A phenylalanine, set on a strand between an acidic loop and a helix, marks the binding site on this target, a DUF6894 domain-containing protein from Sphingomonas. The binder is a nanobody. However plausible they seem, the structures and binding effects described here are all computed, and none is measured.

Target sequence: MARYFFHLNQCGSVTADLEGLDLPDLSAGRETAITAARDVMCGELLNGALCLGCHIDIADAKGHVLLTVRFIDAVHVTGL

Starting nanobody: EVQLVESGGGLVQAGGSLRLSCVASGIPRGFFFRAWYRQPPGNERDWVATIMAGVTDYADSVKGRFTVSRDNAKNTLYLQMNSLEPEDTATYYCWDNRRKIWGQGTLVTVSS

The two are predicted to dock like this:
Amino acid sequence: MARYFFHLNQCGSVTADLEGLDLPDLSAGRETAITAARDVMCGELLNGALCLGCHIDIADAKGHVLLTVRFIDAVHVTGL
Amino acid sequence: EVQLVESGGGLVQAGGSLRLSCVASGIPRGFFFRAWYRQPPGNERDWVATIMAGVTDYADSVKGRFTVSRDNAKNTLYLQMNSLEPEDTATYYCWDNRRKIWGQGTLVTVSS
Repeated sequence: MARYFFHLNQCGSVTADLEGLDLPDLSAGRETAITAARDVMCGELLNGALCLGCHIDIADAKGHVLLTVRFIDAVHVTGL
Repeated sequence: EVQLVESGGGLVQAGGSLRLSCVASGIPRGFFFRAWYRQPPGNERDWVATIMAGVTDYADSVKGRFTVSRDNAKNTLYLQMNSLEPEDTATYYCWDNRRKIWGQGTLVTVSS
């Protein structure tokens, strides 16, 4: 178990996670960030927007970024 | 615009239960970076519980007694509070971390 922090970066605008989540490992953190990215994209799509260049940084309690989950990597895009 | 409105607070005897609601308006469904905080009288605001992407986390003082859940169709976050103790007396606030907004709060009073 470790505490992970999920910072949302939307084209340079950062929404910092001040509380964090206790998760078993970084792999669980990655799955959480993928789901969170999809949640963000769903909300933006309802307003007619989609930013595939956004990302979520998974950080430790010291602020070290352990993994970055890009929005484009959270979905499968076809039909382009 | 975006608002968070808490409800469900009130006076309850120790050992009782309450269910708080936080209704979000002006927010598209499908995105929840939400938390419950509480501010006991004369004290600072303390973290209670978080829900993010279906994953929940709780302060040690409420684990096993409180449950957070959501209803995406109603844009509503719930806090089920069981086995309430006088120490749970506080104003309870809903927090949206993405938009940096608080609700107005709902008062919970637990009498002995």

Residues are numbered sequentially along each chain, not by an antibody scheme. At the start, the binder's CDR1 lies against G43 and L46 of the target helix, CDR2 covers target F6 and L21, and CDR3 reaches target L8 and A16. Framework residues Y37 and W47 meet target E19. Mutations are always in the binder, and each design is made from and compared with the best so far, called the reference.

What does T50L do in CDR2? Predicted affinity decreases. Binder T50 rests against target L21, whereas the leucine design cannot be placed reliably on the target. The larger side chain may not fit, but there are no dependable contacts to confirm this.

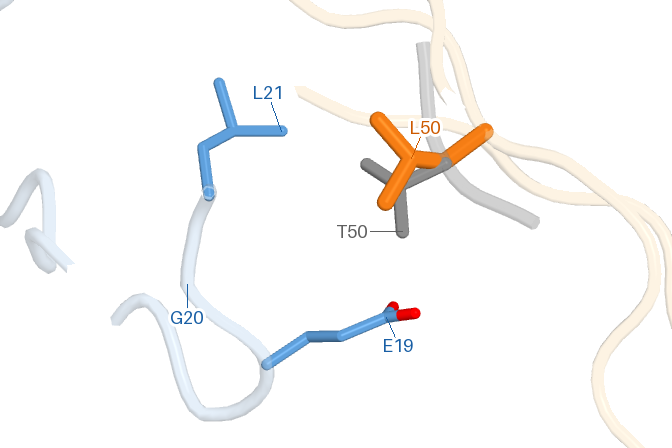
T50L beside target E19, G20 and L21, with the old side chain in gray, the new one in orange and target residues in blue. The close-ups each come from a single predicted structure, whose polar contacts are dashed; the text counts only contacts that most of the models share.

How does F33K in CDR1 fare? It brings a large predicted gain and becomes the reference. The phenylalanine has no lasting contact with the target, while the lysine forms salt bridges with target D17 and E19. A positive charge facing this acidic loop is the likely reason. Elsewhere, the backbone of binder F31 gains a hydrogen bond to target D39, and binder A53 reaches target T32.

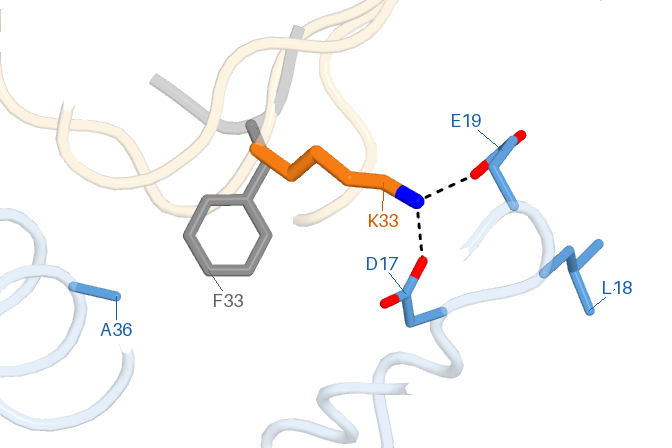
F33K with target D17, L18, E19 and A36.

What follows from M52I+R98N, in CDR2 and CDR3? The calculation favors the pair, and both mutations are carried forward. Isoleucine covers target F6 and L21 as methionine does, perhaps with less flexibility to lose on binding. Asparagine stays against target L8 but gives up the arginine's hydrogen bond to target Q10 and salt bridge with E44. These contacts do not explain the gain, and neither mutation can be credited alone.

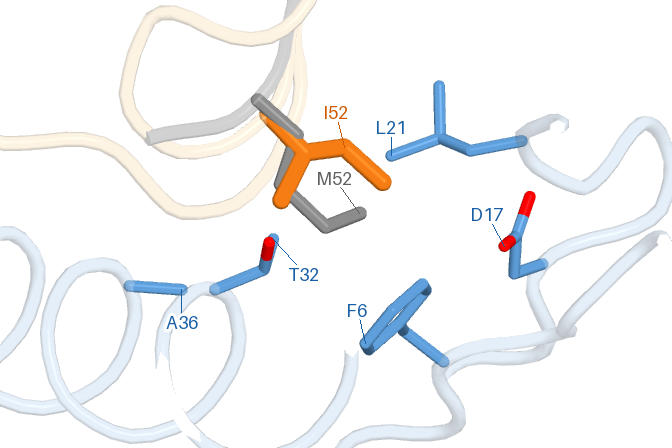
M52I among target F6, D17, L21, T32 and A36.

How does V55L in CDR2 compare? It is a predicted loss. The leucine keeps the valine's contact with target L21 and extends to T32. Its neighbors rearrange: binder I52 trades target L21 for A36, and binder D57 settles against L21. The longer side chain may be disturbing packing that already fits well.

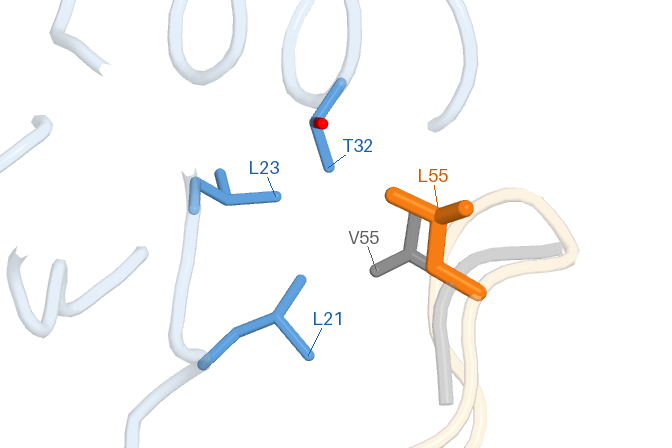
V55L near target L21, L23 and T32.

What happens with K33M+I52L? Predicted affinity decreases. Methionine touches target D17 but, being neutral, cannot keep the lysine's salt bridges to D17 and E19. Leucine still covers target F6 and L21, while binder N98 leaves target L8. The missing charge is the likeliest cause, although the mutations are not tested separately.

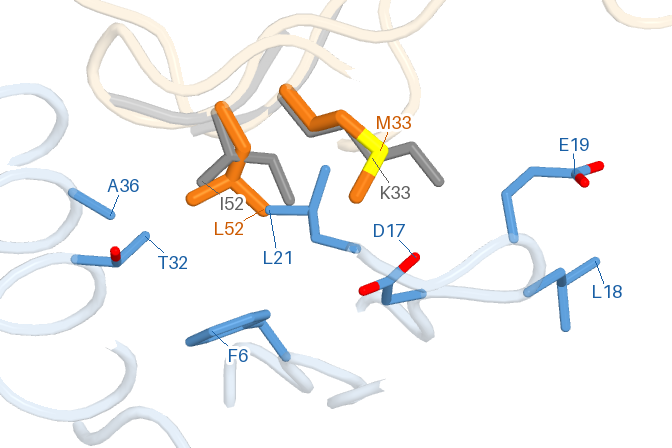
K33M and I52L with target F6, D17, E19 and L21.

Where does G30N+N97E, in CDR1 and CDR3, stand? The calculation disfavors it. Binder G30 only grazes the helix, whereas asparagine hydrogen-bonds to target D39 and lies against C42. However, target D39 loses its links to binder F31 and R70. At position 97, glutamate exchanges a hydrogen bond to the backbone of target A16 for contact with T15. It also brings negative charge toward the acidic loop, which may contribute.

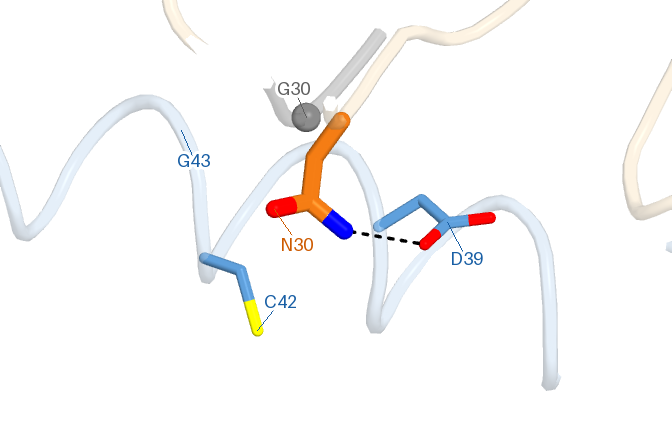
G30N beside target D39, C42 and G43.

What is the effect of F32L in CDR1? The result is a predicted loss. The phenylalanine ring sits in a hydrophobic pocket of target F6, L8, A36, V40 and I56, of which leucine reaches only L8. The backbone hydrogen bond from binder F31 to target D39 also goes. Leucine appears too small to span this space between strands and helix.

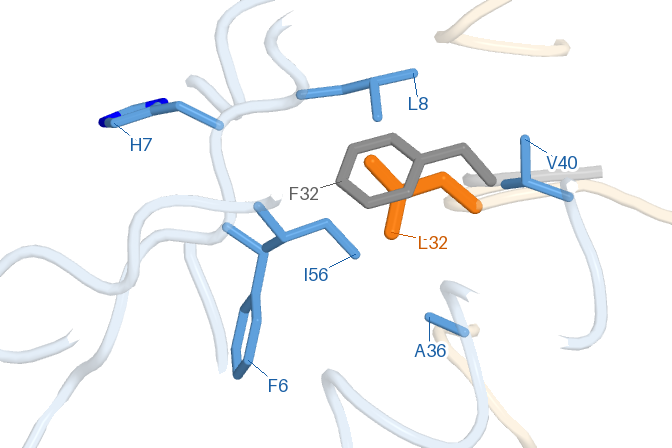
F32L among target F6, L8, A36, V40 and I56.

Does N98L in CDR3 alter the prediction? Predicted affinity stays about the same, and the reference stands. Asparagine sits against target L8, while leucine only brushes L8, Q10 and T15. New contacts, from binder F32 to target T15 and binder V55 to target T32, may offset the looser fit.

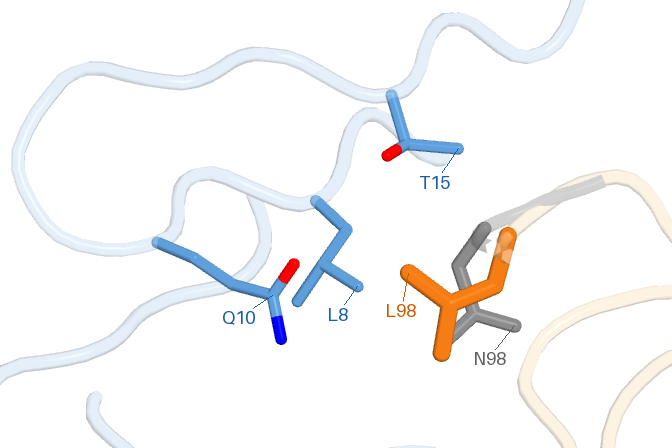
N98L near target L8, Q10 and T15.

What does the calculation make of P28R in CDR1? It disfavors the mutation. The compact proline nestles against target G43, L46 and N47, which arginine merely skims. Binder R29 picks up target L46, but binder F31 loses its hydrogen bond to target D39. A long, charged side chain may be hard to accommodate at this end of the helix.

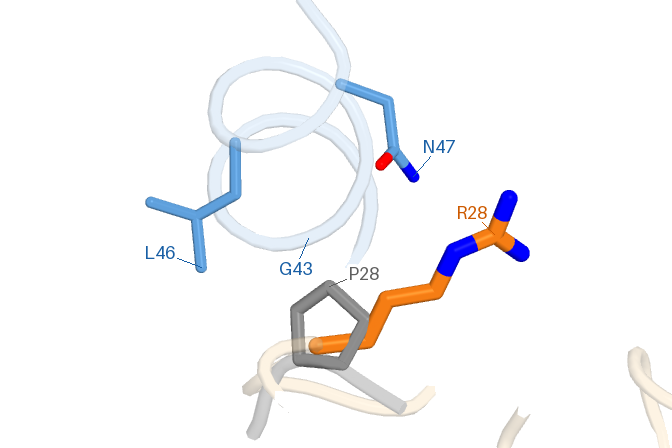
P28R beside target G43, L46 and N47.

And what of P28V+N97A? There is no clear predicted change, so neither mutation is kept. Valine makes no persistent contact in place of the proline's, and alanine gives up the hydrogen bond to the backbone of target A16, only grazing T15. Neither interaction seems essential, which suggests that the P28R result reflects the arginine more than the missing proline.

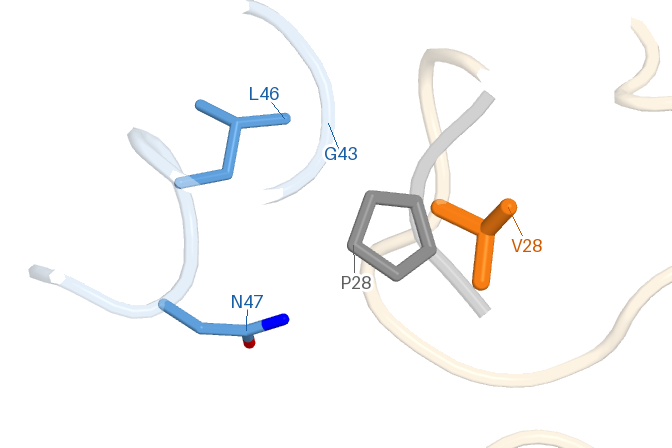
P28V with target G43, L46 and N47.

How does A53Q in CDR2 turn out? Predicted affinity decreases sharply. The alanine's methyl group tucks against T32, T35 and A36 of the target helix, and with glutamine no reliable arrangement of the complex emerges. The binder probably approaches too closely here to leave room for a longer side chain.

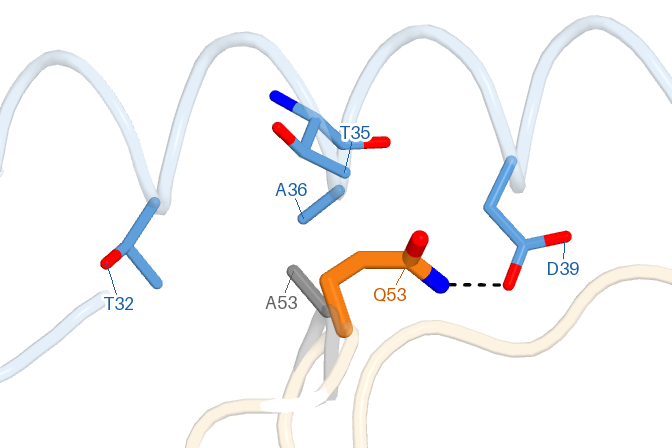
A53Q beside target T32, T35, A36 and D39.

What comes of N98D+R99F in CDR3? The pair gives a large predicted loss. Aspartate leaves target L8 and scarcely reaches T15, while phenylalanine loses the arginine's salt bridge with target E44 and finds no stable partner. CDR1 also loosens its hold on the helix. Both mutations make the binder more negative against an acidic site, a plausible cost that cannot be divided between them.

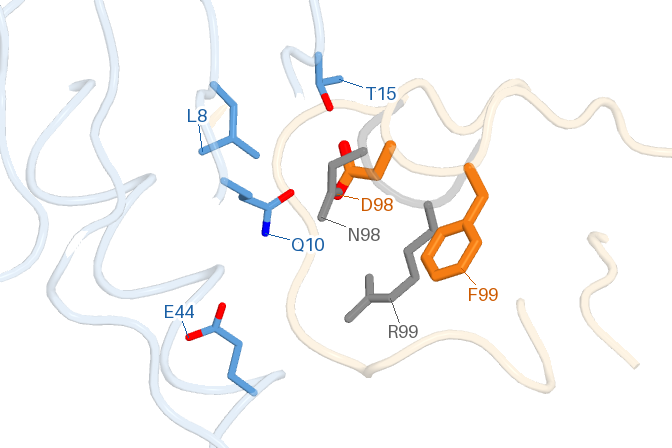
N98D and R99F with target L8, Q10, T15 and E44.

Which way does F31W+T50N move predicted affinity? It decreases. With tryptophan, position 31 loses its backbone hydrogen bond to target D39 and only brushes D39 and V40. Binder T50 has just glancing contact with target E19 and L21 in this reference, and asparagine adds a hydrogen bond to the backbone of target G20. Binder P28 and N98 lose packing as well, so the new bond may be outweighed by the combined losses.

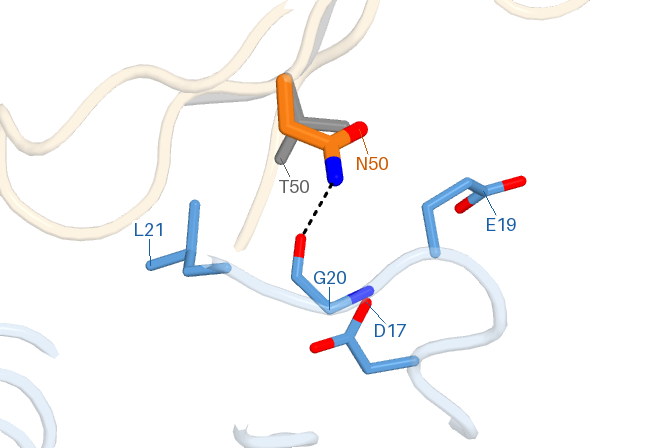
T50N near target D17, E19, G20 and L21.

What does A53Y+D57Y do in CDR2? The calculation strongly disfavors it. In the reference, binder A53 fits against the helix and binder D57 forms a salt bridge with target R3, but the mutant yields no trustworthy placement. Crowding at position 53 would agree with A53Q, though removing the charge at 57 may also matter.

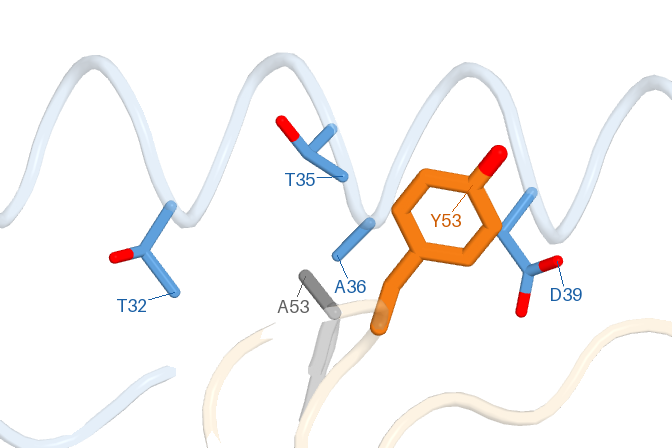
A53Y with target T32, T35, A36 and D39.

How does R29Y in CDR1 compare? Predicted affinity is essentially unchanged, and the arginine stays. It only skims target D39 and L46, whereas tyrosine lies against L46. That added hydrophobic contact apparently brings no net benefit.

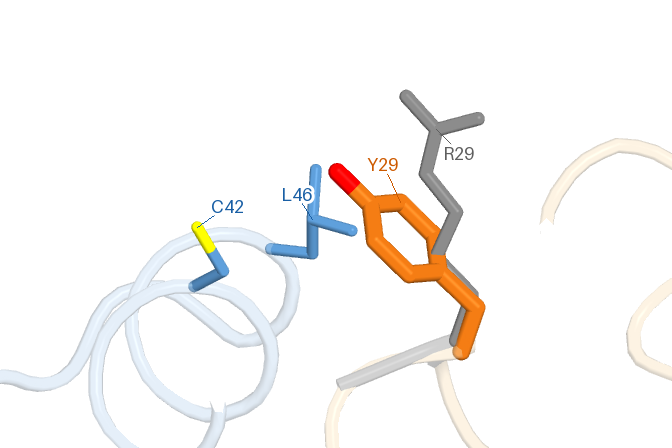
R29Y beside target C42 and L46.

What about G30Y, one position along? Predicted affinity increases, and this design becomes the reference. Where glycine hardly meets the target, tyrosine lies along D39, C42, G43 and L46 of the helix. Target G43 has no side chain, which plausibly leaves room for a flat ring. This packing seems to outweigh the loss of target D39's links to binder F31 and R70. Those links also vanish in G30N+N97E, so their loss need not decide an outcome.

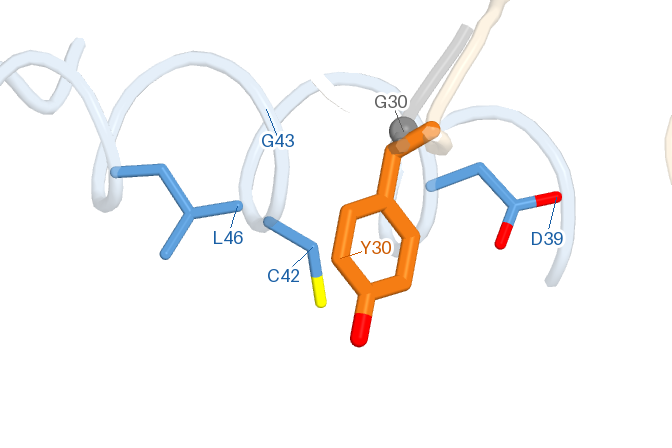
G30Y with target D39, C42, G43 and L46.

What results from V55L+D57E in CDR2? The predicted loss is large. Leucine again adds target T32 to its contact with L21. Glutamate keeps the aspartate's hydrogen bond to the backbone of target D22 and stays near that residue's negative charge, but it touches target R3 without forming the salt bridge. V55L alone costs less in an earlier reference, which suggests that the length of the acid at 57 matters too.

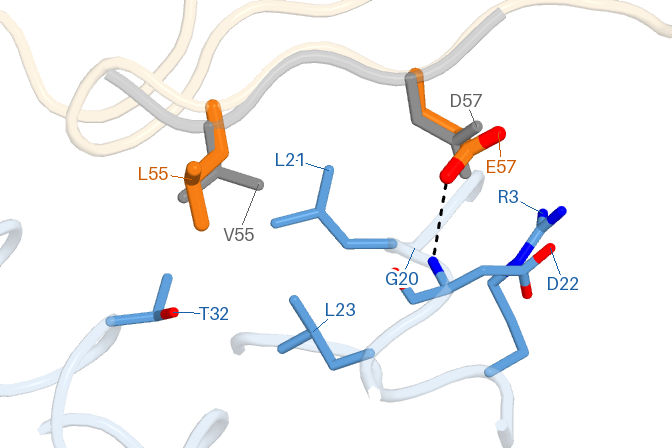
V55L and D57E among target R3, L21, D22 and T32.

How does D57F fare on its own? It is strongly disfavored by the calculation. Phenylalanine finds target L21, L23 and T32, but forfeits the salt bridge with R3 and the hydrogen bond to the D22 backbone. The binder shifts, with its P28 leaving target G43 and L46 and its Y30 leaving target C42. The aspartate's polar contacts appear to position the binder, and to be worth more than any repulsion from target D22.

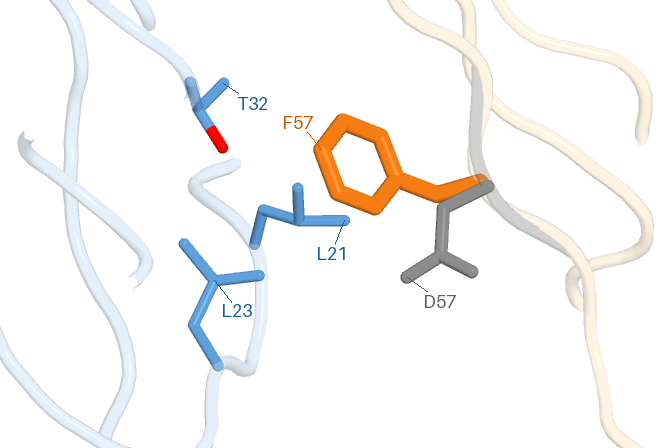
D57F near target L21, L23 and T32, with the old binder laid onto the new pose.

The best design overall carries G30Y+F33K+M52I+R98N. It shows a large predicted gain over the start, and its interface is modelled with confidence.

Final nanobody: EVQLVESGGGLVQAGGSLRLSCVASGIPRYFFKRAWYRQPPGNERDWVATIIAGVTDYADSVKGRFTVSRDNAKNTLYLQMNSLEPEDTATYYCWDNNRKIWGQGTLVTVSS

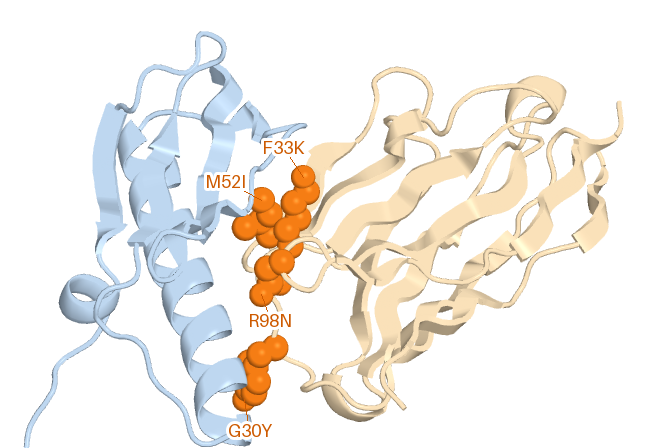
The whole final complex, with the target in pale blue, the binder in pale orange and side chains that differ from the start as orange spheres.

Against this target, the predictions favor a hydrophobic center flanked by well-placed charges. In the center, binder position 32 suits an aromatic ring that fills the pocket around target F6 and L8, while binder I52 and V55 cover target L21. Along the helix, the predictions favor tyrosine at binder position 30 and a side chain as small as alanine at 53. On the flanks, they favor lysine at 33, facing target D17 and E19, and aspartate at 57, facing target R3.

Binder positions 28, 29, 97 and 98 accept some neutral replacements with little predicted change. The calculation disfavors added bulk at 53 or 55, a smaller side chain at 32, arginine at 28 and the designs that replace T50. It also disfavors designs that give up the salt bridges at 33 or 57, or that make CDR3 more negative against this already acidic surface.